Client: How does a minibinder grip a largely helical surface of aromatic and aliphatic side chains, with a few polar groups among them? The target is a glycoside hydrolase family 19 catalytic domain-containing protein from Pentapetalae.

Target sequence: MAVGRQPSAHDVFVGNWKPTKNDTLSKRIPGFGATMNVLYGDQVCGKDDSDSMNNIVSHYLYYLDLMGVGREEAGPHEVLSCSEQKSFNPSSSSASSS

Starting binder, 80 residues: SNFFKGMSPKLIIAFIFAFALFIPNVKEAKKFIKEHAKELKKKLPKVYKKLIKKLKKVKSKDDIEKLAYEVTLDVKKATN

Folding the sequences together gives this model.
Amino acid sequence: MAVGRQPSAHDVFVGNWKPTKNDTLSKRIPGFGATMNVLYGDQVCGKDDSDSMNNIVSHYLYYLDLMGVGREEAGPHEVLSCSEQKSFNPSSSSASSS
Amino acid sequence: SNFFKGMSPKLIIAFIFAFALFIPNVKEAKKFIKEHAKELKKKLPKVYKKLIKKLKKVKSKDDIEKLAYEVTLDVKKATN
């Protein structure tokens, strides 16, 4: 449990987070998607219906493009979306590890 | 609040509005924008003040999209 503590959203977003082996197996990699996972993972991550996360990513990319951050700089889908990631939610994950 | 520490204003604004448009309830979306935009206050105080002033007038999700567009351009201008 304590060993599997989730990172801060800041560290994930700025690249100061090194995913563990479990994170990698759970498809949690640094980027916007994992940042959403830290903040709202129980709501938008790892769900069969990922339309909500896809819509969030589309708007994120739209605003970045308006400000001159192109699609290539924004990263691939696996970095942008947490739809395929297992949620960080400490309550759900902690229950499995206690 | 600490979630956005050290992030660029461009990333902060894109994040805030992308998620705010996900929130169906307009009042809850406004709360989310107001709370998380505080990080912008230190970095771009004029943009922050304008955002908060316009946010008070938001009454629909369409208004949030218009606000997002306007603030995005304000941030672009202030950071370029």

Consultant: It has to cover the oily groups without crowding them or stranding polar atoms. The starting binder lays its first and fourth helices against the target. Every structure and binding effect here comes from computation, not from laboratory measurement.

Client: What does L11Q/F15T do in the binder's first helix?

Consultant: It is predicted to boost binding. Leu11 rests on the target's Leu64, whereas glutamine only grazes it. Thr15 keeps the target's Phe32, trading Thr35 for Phe13. Binder Ile12 and Glu39 also reach Phe13, and Glu39 hydrogen-bonds to target His10, so smaller or more polar residues may let the binder settle differently. This becomes the parent sequence, the best so far, on which the next step builds.

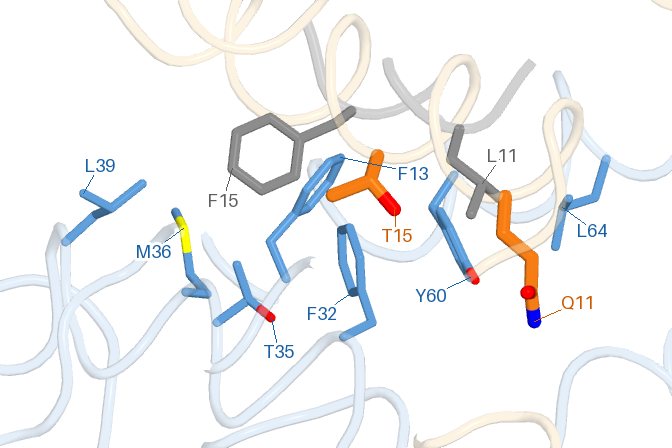
L11Q/F15T near target Phe13, Phe32, Tyr60 and Leu64, with old side chains gray, new ones orange and target residues blue. These views use one predicted model apiece and draw its polar contacts as dashes; a bond that most other predictions lack is treated as absent in the text.

Client: And M7E/A14F?

Consultant: Predicted binding is far weaker, and no reliable complex emerges. Binder Met7, in a loop, touches target Phe13, while Ala14 faces target Tyr60 and Leu64. A charge beside the aromatic ring or bulk against the helix could be responsible.

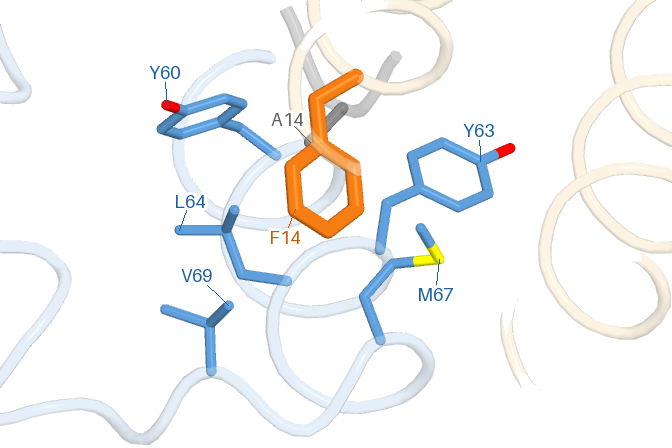
A14F with target Tyr60, Tyr63, Leu64 and Met67.

Client: What about A14Y/F32L?

Consultant: That ranks far lower, again without a trustworthy placement. The binder's own Phe32, in its second helix, normally touches target Leu39. Shrinking it may matter, but both steps that unsettle the complex put a ring in place of Ala14, which suggests crowding.

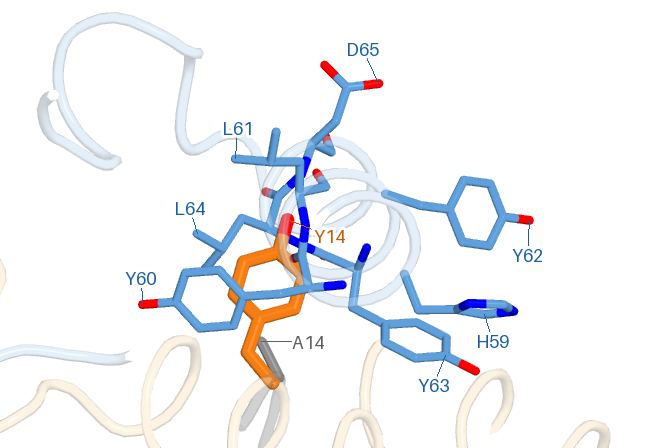
A14Y, laid onto the earlier design's pose, with target Tyr60, Tyr63 and Leu64.

Client: How does K10E/T72S fare?

Consultant: It is predicted to be tolerated, with essentially no change. Glu10 loses the lysine's hydrogen bond to the backbone of target Met67 but still lies against Met67 and Val69. Ser72, in the fourth helix, keeps Met67 and adds Leu66. The lysine's bond looks dispensable, though compensation is possible. The parent sequence stays.

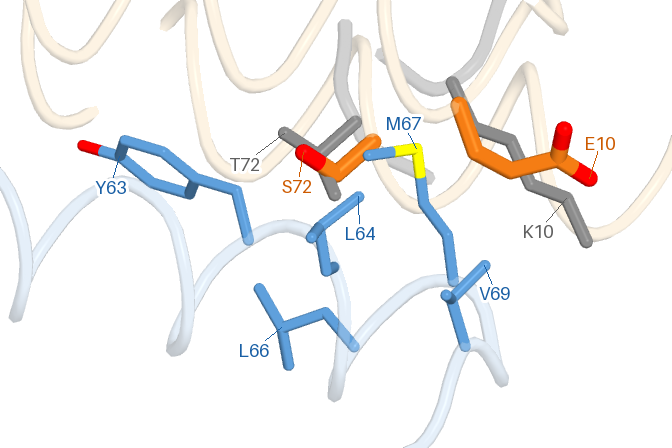
K10E/T72S with target Leu66, Met67 and Val69.

Client: What happens with F3Y/M7F in the binder's opening loop?

Consultant: Predicted binding is stronger, and both substitutions carry forward. Phe7 retains methionine's contact with target Phe13, adds Gly31 and forms a backbone-to-backbone hydrogen bond with Phe13. A rigid ring may help seat the loop. Tyr3 loses phenylalanine's contact with target Val79 and finds no steady partner, so the contacts point toward Phe7 without isolating it.

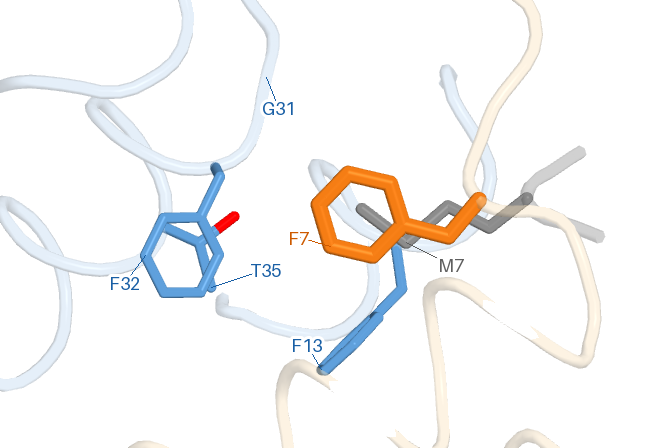
M7F with target Phe13, Gly31, Phe32 and Thr35.

Client: And A18K/F19Y in the first helix?

Consultant: The pair is predicted to diminish binding sharply. Lys18 hydrogen-bonds to target His59 but loses alanine's contact with Tyr60. Tyr19 bonds to the backbone of target Leu39 yet gives up Phe32, Thr35 and Ile56. Binder Phe17 and Leu21 also leave target Tyr63. The new polar bonds apparently cannot repay the lost nonpolar fit.

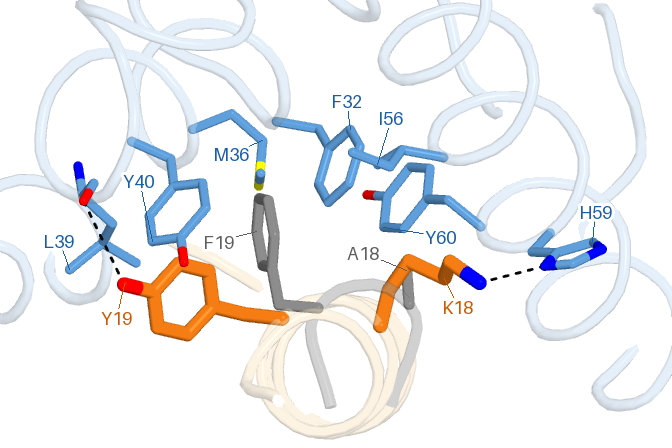
A18K/F19Y with target Phe32, Leu39, Ile56, His59 and Tyr60.

Client: What does F17Y/I23F give?

Consultant: It ranks lower. Binder residue 17 still meets target Tyr63, and loop residue 23 still meets Tyr40, so the contacts do not explain the decline.

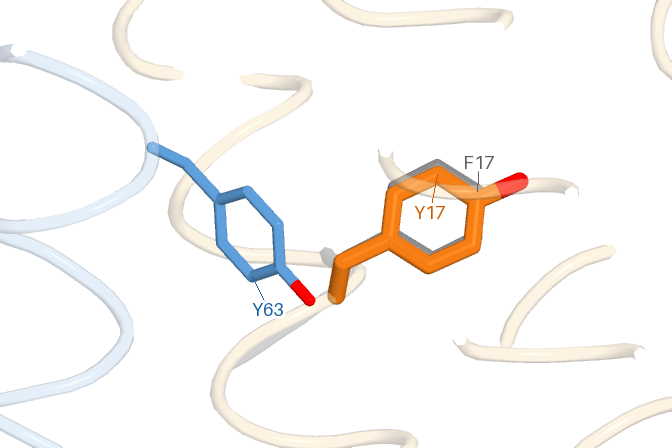
F17Y with target Tyr63.

Client: How about F4L/A18L?

Consultant: This variant is predicted to bind much more weakly. Leu4 keeps target Pro30 but releases Gly15 and Gly31. Leu18 adds target Phe32 to alanine's partners, while binder Phe17 loses Tyr63 and Phe19 loses Ile56. As with lysine, a longer side chain at 18 may prop the helix away. A new hydrogen bond from binder Tyr3 to target Tyr60 does not rescue it.

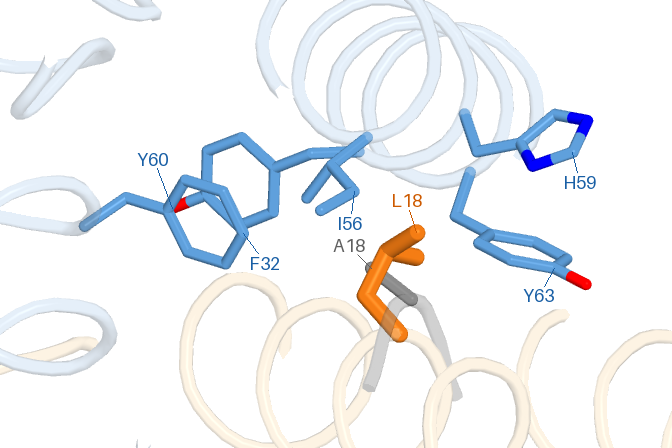
A18L with target Phe32, Ile56, His59 and Tyr60.

Client: What comes of F4E/T72A?

Consultant: It is predicted to be advantageous and becomes the parent sequence. Glu4 keeps only target Pro30, and Ala72 keeps Met67 while leaving Tyr63. Binder Tyr3 now lies against Pro30 and Gly31 and hydrogen-bonds to target Tyr60. Removing the neighboring ring may make room for it. The same shift accompanies Leu4, which casts further suspicion on Leu18 in that step.

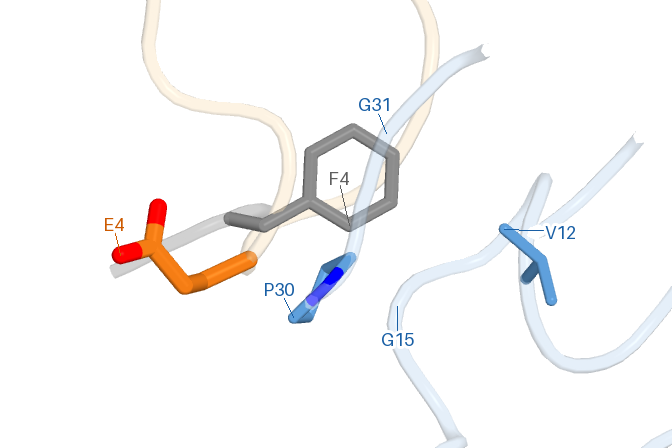
F4E with target Gly15, Pro30 and Gly31.

Client: And F7W/L21N?

Consultant: Predicted binding is much weaker. Trp7 reaches target Thr35 but loses Val12 and the backbone bond with Phe13. Asn21, in the first helix, exchanges leucine's contact with target Tyr63 for a hydrogen bond to His59. Binder Tyr3 also loses its parental hydrogen bonds to Tyr60 and the backbone of Ala74, so the larger ring may displace the loop.

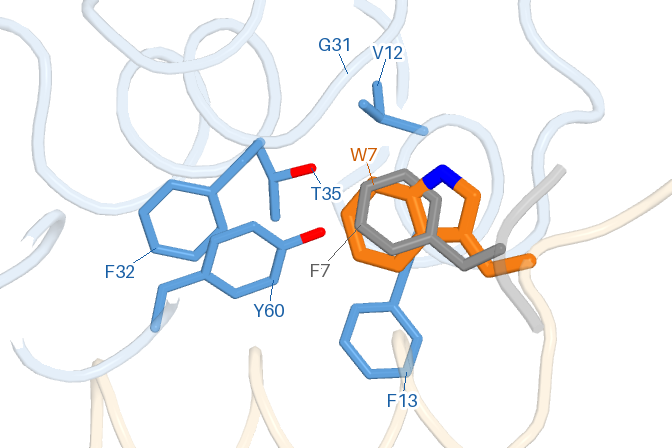
F7W with target Val12, Phe13, Gly31, Phe32 and Thr35.

Client: What is the effect of A14P/E39P?

Consultant: It is predicted to be severely damaging. Pro14 adds target Met67 to alanine's contacts, while Pro39 loses Phe13 and the hydrogen bond to His10. Binder Tyr3 loses its bonds too. Both positions are helical, and proline lacks the backbone NH that helices rely on, so distortion is plausible.

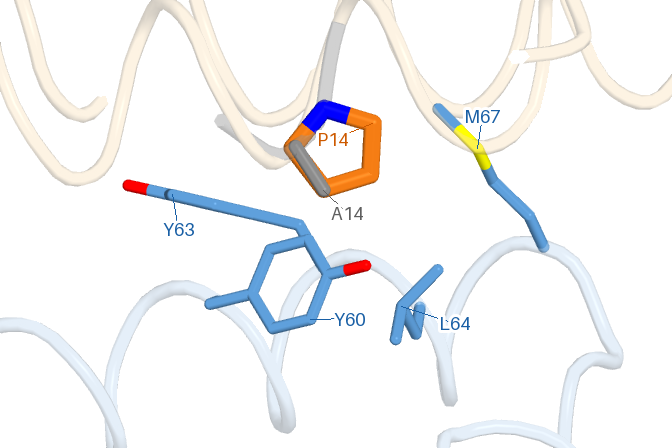
A14P with target Tyr60, Tyr63, Leu64 and Met67.

Client: What about swapping the loop's rings, Y3F/F7Y?

Consultant: The swap ranks far lower. Phe3 still touches target Tyr60 but has no hydroxyl to bond with it or Ala74. Tyr7 gains hydrogen bonds to target Thr35 and the Gly31 backbone, yet loses contact with Phe32. The hydroxyl seems better placed at 3 than at 7.

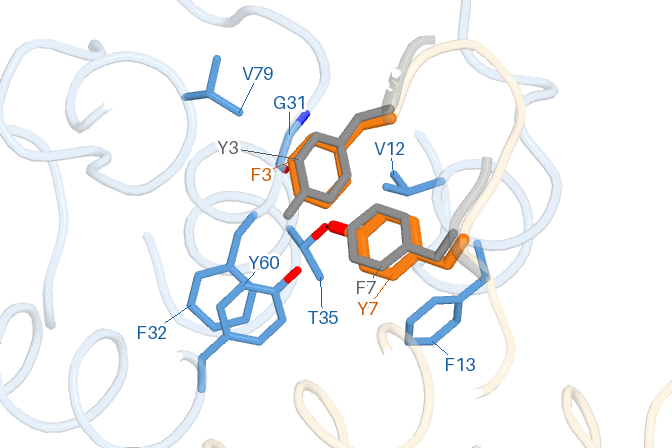
Y3F/F7Y with target Phe13, Gly31, Phe32, Thr35 and Tyr60.

Client: How does A14I/E39Q do?

Consultant: It is predicted to diminish binding greatly. Ile14 adds target Met67, Gln39 loses Phe13 and the His10 bond, and binder Tyr3 again loses its hydrogen bonds. The pattern recurs without proline, suggesting that bulk at 14, loss of the acid at 39, or both are costly.

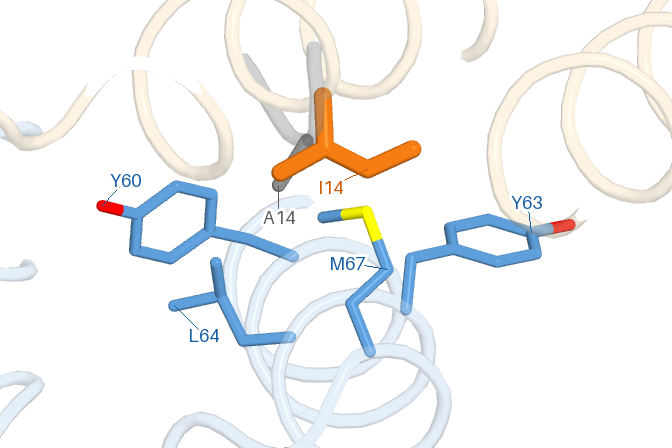
A14I with target Tyr60, Tyr63, Leu64 and Met67.

Client: And Y3F/Q11M?

Consultant: This one is predicted to bind more weakly. Like glutamine, Met11 only brushes the target. Phe3 keeps target Pro30, Gly31 and Val79 but forfeits the bonds to Tyr60 and Ala74, making the missing hydroxyl the likelier cause.

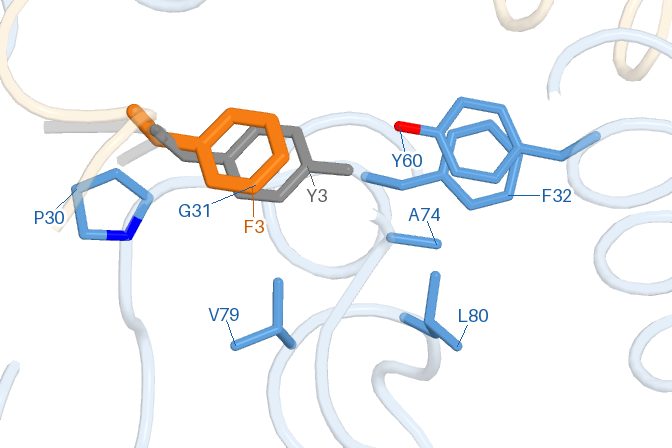
Y3F with target Pro30, Gly31, Tyr60, Ala74 and Val79.

Client: What does E4I/G6Y do in that loop?

Consultant: Predicted binding is far weaker. Ile4 leaves target Pro30, and Tyr6 finds no lasting contact where glycine skims target Val12 through Gly15. Binder Tyr3 loses its hydrogen bonds. Glycine may permit a backbone shape that the loop needs, although isoleucine could share the blame.

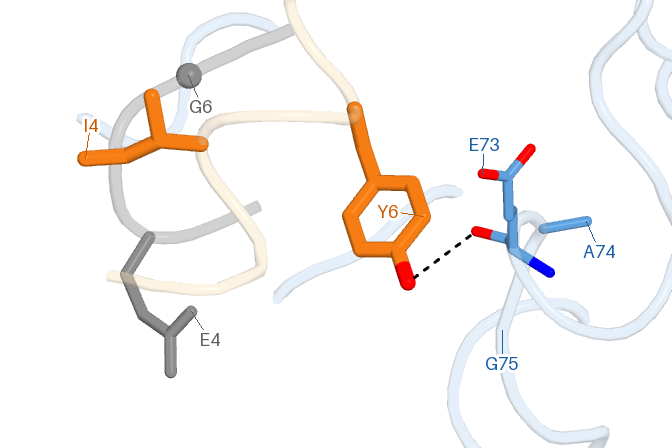
E4I/G6Y, with the old binder laid onto the new pose, near target Glu73, Ala74 and Gly75.

Client: And A14Y/F19L?

Consultant: It is predicted to be strongly damaging. Tyr14 is accommodated this time and adds target Met67, but binder Tyr3 loses its hydrogen bonds, and Leu19 no longer reaches target Tyr40 or Ile56. Crowding at 14 and underfilling at 19 may both contribute.

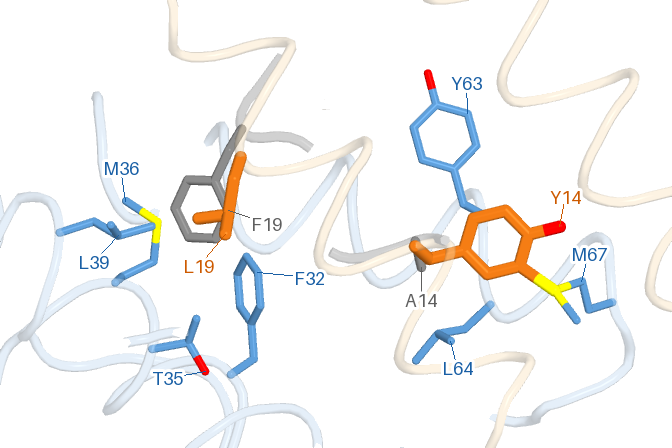
A14Y/F19L with target Phe32, Met36, Leu39, Tyr63, Leu64 and Met67.

Client: Which design is best overall?

Consultant: The parent sequence carrying F3Y/F4E/M7F/L11Q/F15T/T72A. It ranks far higher than the start, and its interface is predicted with confidence.

Its sequence: SNYEKGFSPKQIIATIFAFALFIPNVKEAKKFIKEHAKELKKKLPKVYKKLIKKLKKVKSKDDIEKLAYEVALDVKKATN

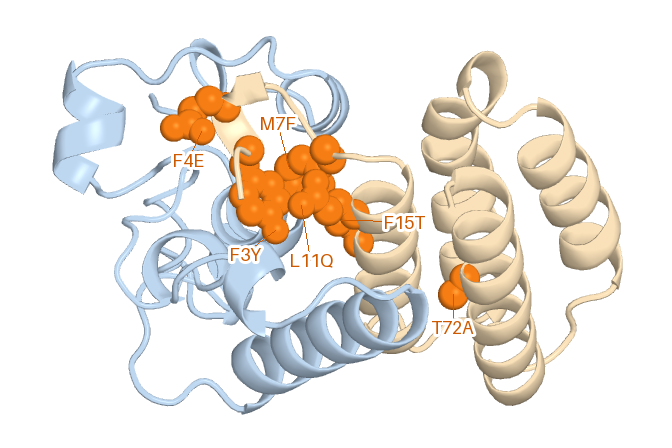
The whole final complex, with the target pale blue, the binder pale orange and side chains that differ from the start as orange spheres.

Client: So what does this target want from a binder?

Consultant: Every step changes a pair, so individual preferences are inferences. In the binder's opening loop, the predictions favor Tyr3 bonding to target Tyr60 and Ala74, and Phe7 against target Phe13 and Phe32, with Glu4 and Gly6 between them.

In the first helix, they favor small alanines at 14 and 18 facing target Tyr60, Thr15 beside Phe13, and Phe19 spanning the nonpolar patch around Met36, Leu39 and Ile56. Binder Phe17 and Leu21 cover target Tyr63, while position 11 can be polar. Binder Glu39 supplies a bond to target His10, and the fourth helix covers target Leu66 and Met67, with alanine sufficient at 72.

The predictions disfavor bulk at 14 or 18, helical prolines, larger rings at 7, and hydrogen bonds gained at the expense of nonpolar fit.